# Stepwise mutation of a nanobody against a ChrR-like cupin

The target was a ChrR-like cupin domain-containing protein from Xaviernesmea oryzae: MIHQQNLARQWKQTPYPGVAVAILAAYEEGGTQALLHFEAGARLPAHRHPGWESIYILEGSLEINGLIVLQGDHVLLPAGEVHEVVARETCIYMALSQRSGVDIMDDA

The starting binder was a 126-residue nanobody (VHH): DVQLVESGGGLVQAGGSLRLSCAASGFTFSKSDMYWGRQAPGKGREWVSGISAVNNFPAYASSVKGRFTISRDNAKNTLYLQMNNLKPEDTALYYCVKAARANIYFGEILSEGDYWGQGTQVTVSS

Residues are numbered sequentially along each chain, not by an antibody scheme. All structures and binding changes were computed from modelled interfaces; none was measured.

The site combined a hydrophobic strand surface (target Val21, Ile23, Ala34 and Leu36) with neighbouring loops. In CDR2, binder Ser52, Val54, Asn55 and Phe57 gathered around target Pro15. In CDR3, binder Tyr105 lay on the strands, while Ile104 sat against target Tyr16, Leu44, His47 and Val102. Binder Arg101 formed a salt bridge with target Asp103.

Each step mutated the best design so far, called the working design.

## G107P

The binder bearing G107P was predicted to engage the target more tightly than the starting design. In CDR3, Gly107 had made no stable contact, and proline only grazed target Ile23, Ala26 and Thr32. Binder Tyr105 gained a hydrogen bond to target Thr32, and binder Glu108 and Ile109 reached target Lys12 and Tyr27, respectively, although binder Asn55 and Phe106 lost contact with target Pro15. Proline restricts the backbone and may have favored a loop shape that presented its neighbours well. G107P was carried forward.

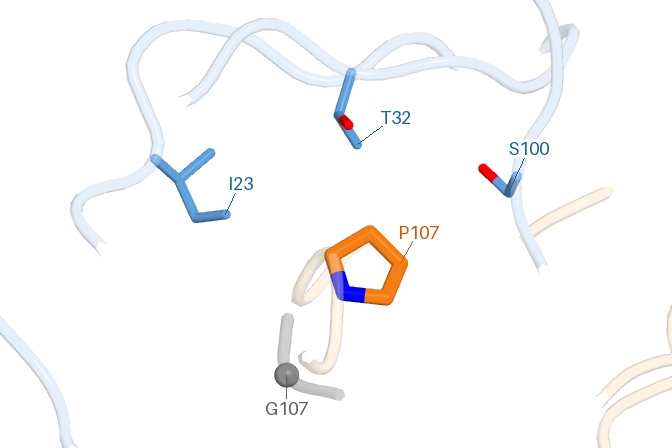
G107P near target Ile23, Thr32 and Ser100, with the old binder laid onto the new pose; the old side chain is gray, the new one orange and target residues blue. Only one of the repeated predictions is pictured each time, with dashes for its possible hydrogen bonds; a bond that most other predictions lack is treated as absent in the text.

## Y105W

Within the binder, Y105W sharply decreased predicted affinity. Tryptophan still touched target Val21, Ile23, Thr32 and Leu36, but lost Ala34 and the hydrogen bond to Thr32. Binder Ile109 also left target Ala26 and Tyr27. The larger ring, lacking a hydroxyl, probably fitted poorly, and contacts gained elsewhere did not compensate.

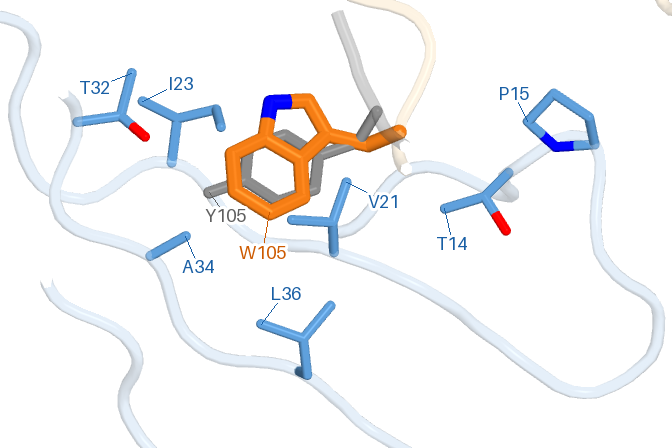
Y105W with target Thr14, Pro15, Val21, Ile23, Thr32, Ala34 and Leu36.

## A102R

Computed affinity following A102R, with the working design as reference, increased. Both alanine and arginine at this CDR3 position formed a main-chain hydrogen bond with target Val102. The only new feature was that binder Glu112 approached the similarly charged target Glu28, so the contacts did not explain the gain. A102R was kept.

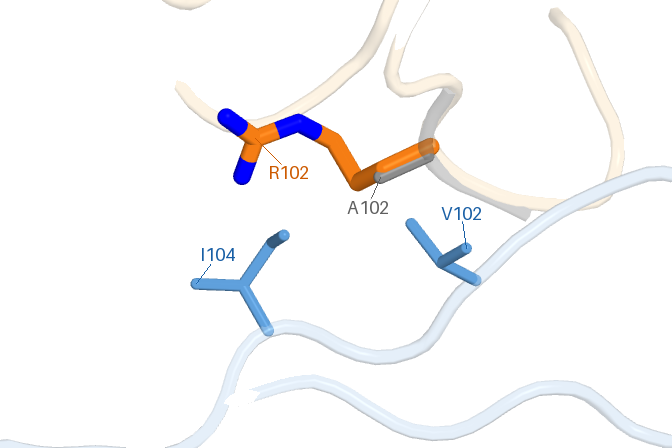
A102R beside target Val102 and Ile104.

## S52Y

The binder bearing S52Y was predicted to engage the target far more tightly than the working design. Like serine, tyrosine rested against target Pro15, but an aromatic face can cover a proline ring much more fully, which may account for the gain. Binder Tyr60, in the framework, added a backbone hydrogen bond with target Lys12, while binder Val54 left target Tyr16. S52Y joined the working design.

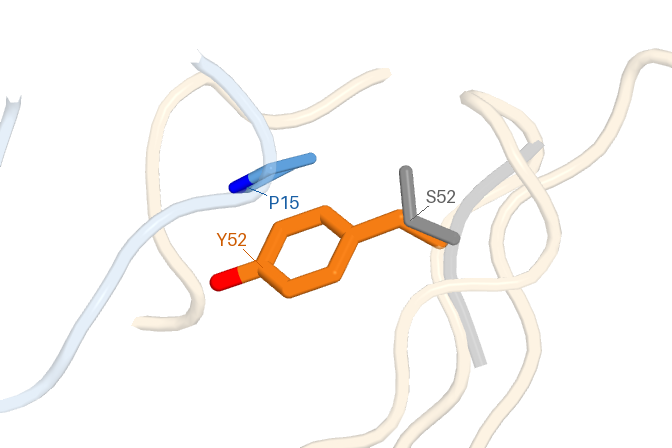
S52Y beside target Pro15.

## V54I

V54I did not appreciably alter predicted affinity. The longer CDR2 side chain kept the contact with target Pro15 and extended to Tyr16. That extra hydrophobic contact brought no evident benefit, and valine stayed.

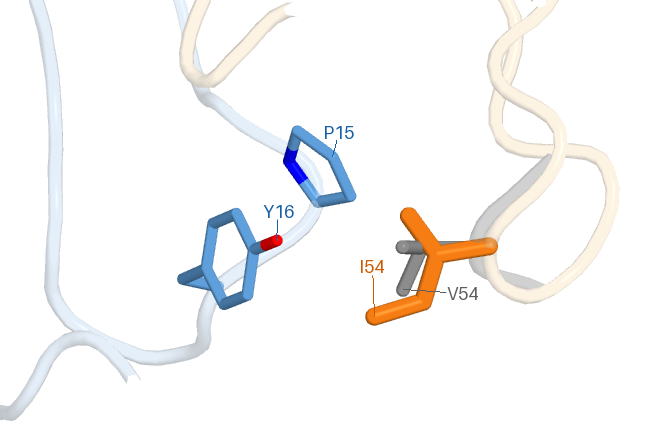
V54I with target Pro15 and Tyr16.

## Y105D

Modelled affinity following Y105D fell steeply relative to the working design. Tyrosine had covered the target's hydrophobic strands and bonded to Thr32, whereas the aspartate variant could not be placed reliably. A short, charged side chain would probably leave this surface uncovered and be costly to bury.

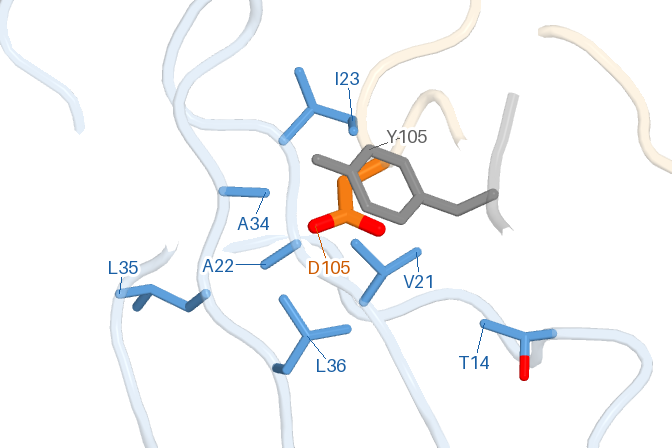
Y105D laid onto the earlier design's pose, with target Thr14, Val21, Ala22, Ile23, Ala34, Leu35 and Leu36.

## P107V

The binder bearing P107V was expected to engage the target less tightly than the working design. Valine pressed against target Thr32, which proline had only brushed, and some contacts appeared elsewhere. However, binder Tyr52, Phe57 and Tyr60 lost their respective contacts with target Pro15, Gln13 and Lys12. These distant losses suggested that removing proline had shifted how the binder sat.

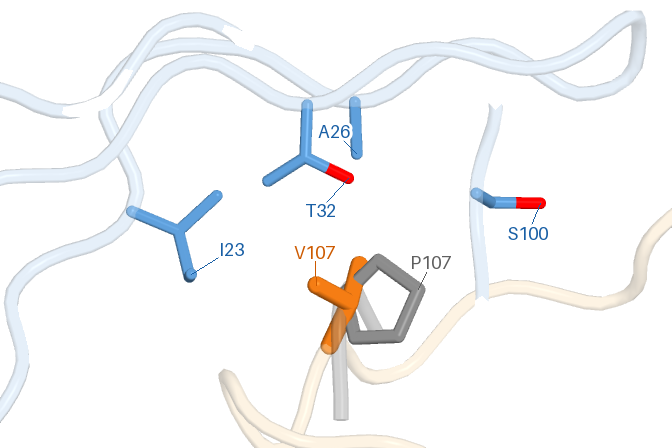
P107V with target Ile23, Ala26, Thr32 and Ser100.

## F106V

Within CDR3, F106V decreased the binder's predicted affinity. Phenylalanine and valine both made only glancing contact with target Ile23. Binder Arg102 lost contact with target Ile104, while binder Tyr105 and Glu108 gained contacts with target Thr32 and Ile23. The contacts gave no clear explanation, though the aromatic ring may have supported the loop.

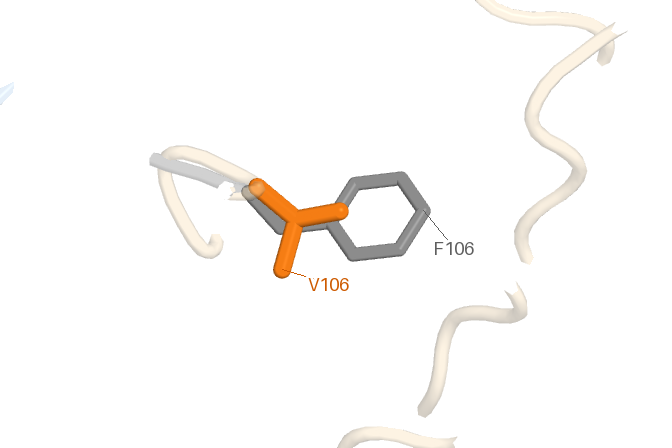
F106V, with no target residue close enough to be drawn.

## Y52R

Computed affinity following Y52R dropped far below that of the working design. Tyrosine had lain against target Pro15, and with arginine no dependable pose emerged. A flexible, charged side chain was presumably a poor partner for the nonpolar proline ring.

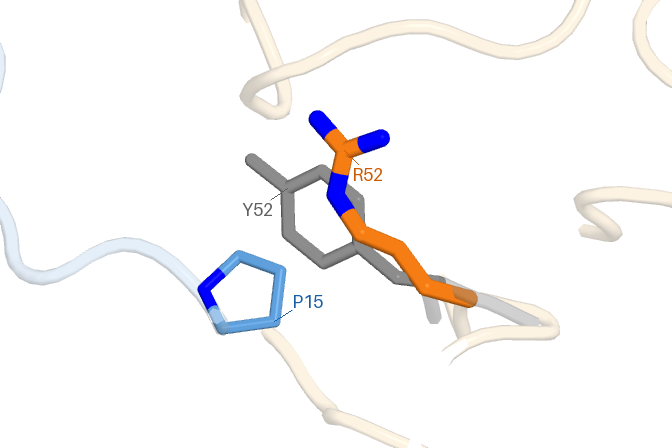
Y52R beside target Pro15.

## Y52V

The binder bearing Y52V was predicted to engage the target much less tightly than the working design. Valine still touched target Pro15, but binder Val54 lost that contact and binder Glu112 no longer nestled against target Glu28. Together with serine and arginine, this suggested that the position needed a broad aromatic surface and that hydrophobicity alone was insufficient.

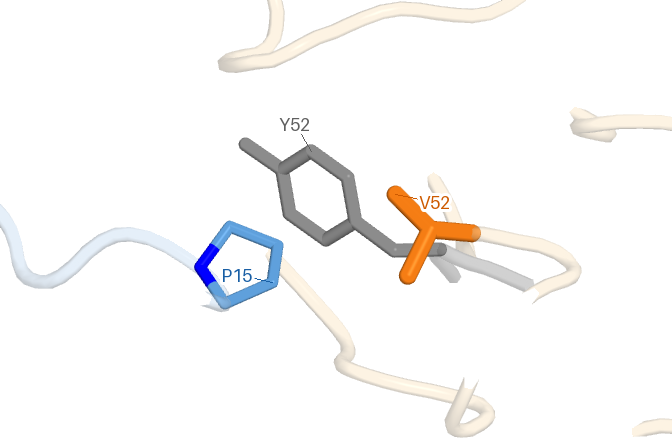
Y52V beside target Pro15.

## Y105L

Y105L greatly decreased the binder's modelled affinity. Leucine kept target Val21 and Leu36 but gave up Ile23, Ala34 and the hydrogen bond to Thr32. Tryptophan, aspartate and leucine had all fared far worse than tyrosine, pointing to a need for both its ring shape and its hydroxyl, although no variant separated the two.

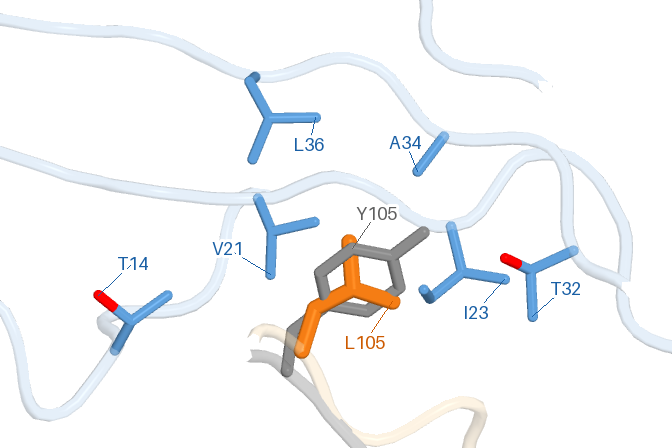
Y105L with target Thr14, Val21, Ile23, Thr32, Ala34 and Leu36.

## R102G

Predicted affinity following R102G decreased relative to the working design. In that design, Arg102 also lay against target Ile104 and formed a salt bridge with target Asp107. Glycine retained only the main-chain bond to target Val102. These side-chain contacts offered a plausible reason for arginine's advantage over both glycine and alanine, although they had not been evident when it was introduced.

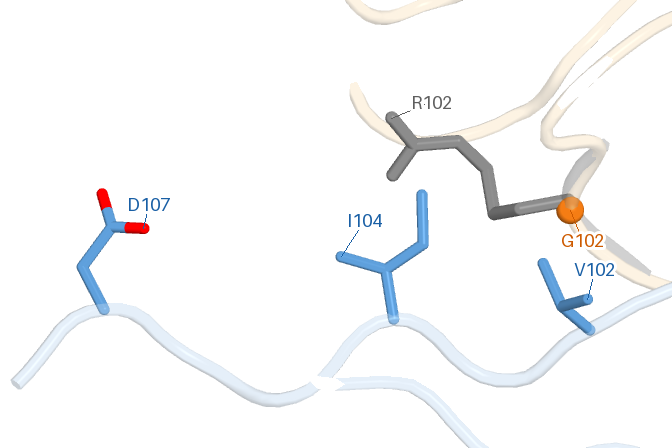
R102G with target Val102, Ile104 and Asp107.

## L110F

The binder bearing L110F was predicted to engage the target about as tightly as the working design. Both side chains at this CDR3 position merely skimmed target Glu28. Binder Glu112 lost its backbone bond and packing with Glu28, but also escaped its like charge, and these effects may have offset each other. Leucine was retained.

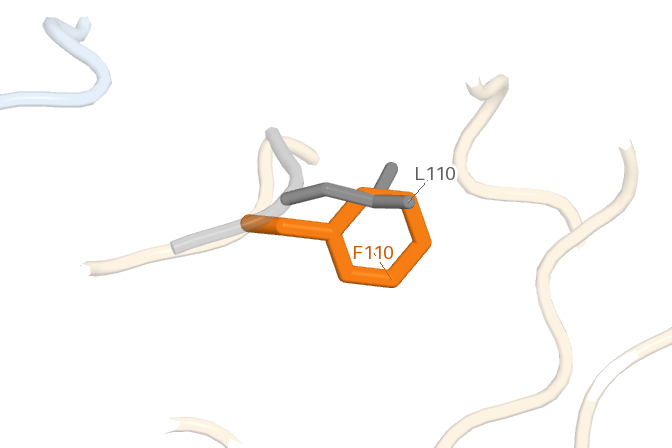
L110F, with no target residue near enough to be drawn.

## E112D

Within CDR3, E112D left computed affinity essentially unchanged. The shorter aspartate lost the main-chain hydrogen bond and packing with target Glu28 while remaining near its negative charge. Those contacts apparently contributed little, and glutamate stayed.

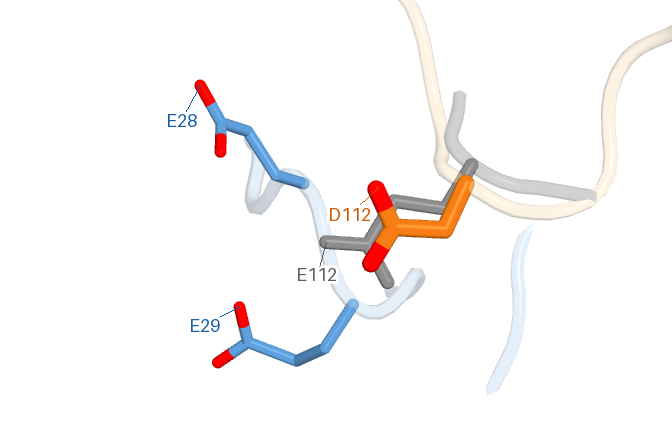
E112D with target Glu28 and Glu29.

## P107I

Modelled affinity following P107I fell sharply against the working design. Isoleucine held no lasting contact where proline had lightly touched the target. Despite some new contacts elsewhere, binder Arg101 lost its salt bridge with target Asp103, binder Arg102 left target Ile104, and binder Tyr60 lost its bond to target Lys12. As with glycine and valine, the absence of proline's backbone constraint was a likely cause.

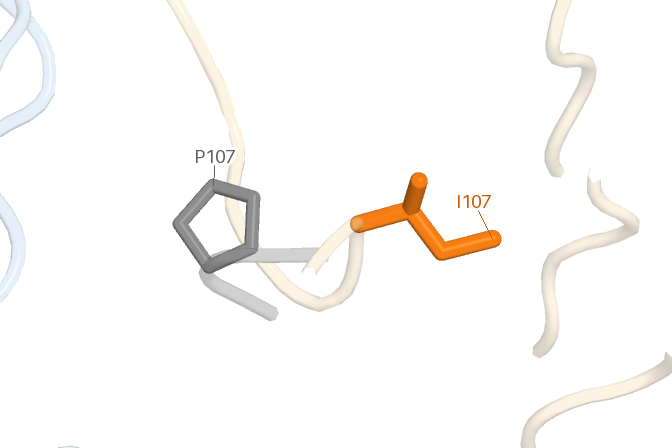
P107I, with the old binder laid onto the new pose and no target residue close enough to be drawn.

## K31R

The binder bearing K31R was expected to engage the target about as tightly as the working design. In CDR1, lysine had only grazed target Asp107 and Ala108, and arginine made no persistent contact. The position appeared peripheral, and the mutation was not adopted.

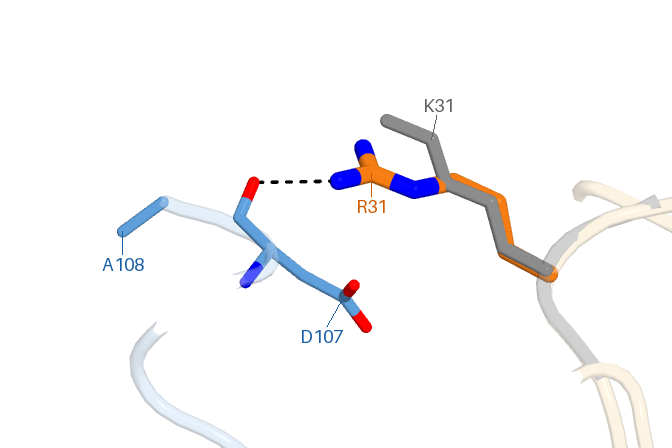
K31R near target Asp107 and Ala108.

## The resulting design and the target's preferences

The best design carried G107P + A102R + S52Y. It had a confidently modelled interface and was predicted to bind far more tightly than the start.

Its sequence was: DVQLVESGGGLVQAGGSLRLSCAASGFTFSKSDMYWGRQAPGKGREWVSGIYAVNNFPAYASSVKGRFTISRDNAKNTLYLQMNNLKPEDTALYYCVKAARRNIYFPEILSEGDYWGQGTQVTVSS

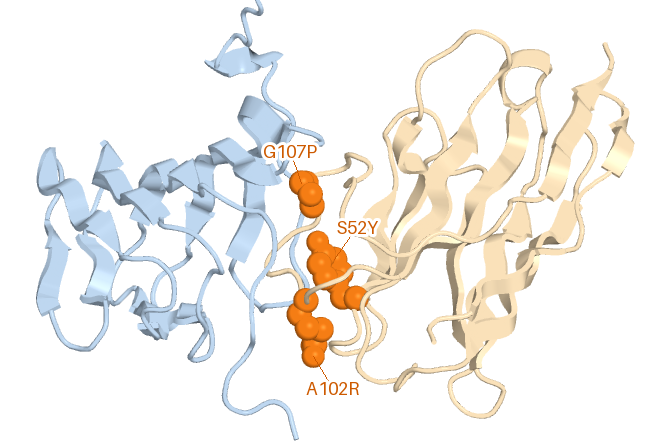
The whole final complex, with the target pale blue, the binder pale orange and side chains that differ from the start as orange spheres.

The predictions favored two tyrosine anchors on the binder: Tyr52 against target Pro15, and Tyr105 across target Val21, Ile23, Ala34 and Leu36, with a hydrogen bond to Thr32. They also favored Pro107 and Phe106, probably for loop shape, and Arg102, whose long, positive side chain reached target Ile104 and Asp107.

Binder Ile104 and Ile109 supplied further packing, Phe57 covered target Gln13 to Pro15, and Arg101 and Glu108 paired with target Asp103 and Lys12, respectively, but none was varied. Binder positions 31, 54, 110 and 112 tolerated the single substitution tried at each without gain.

The predictions argued against charged or smaller side chains at either anchor, tryptophan at 105, valine at 106, short side chains at 102, and glycine or branched residues at 107.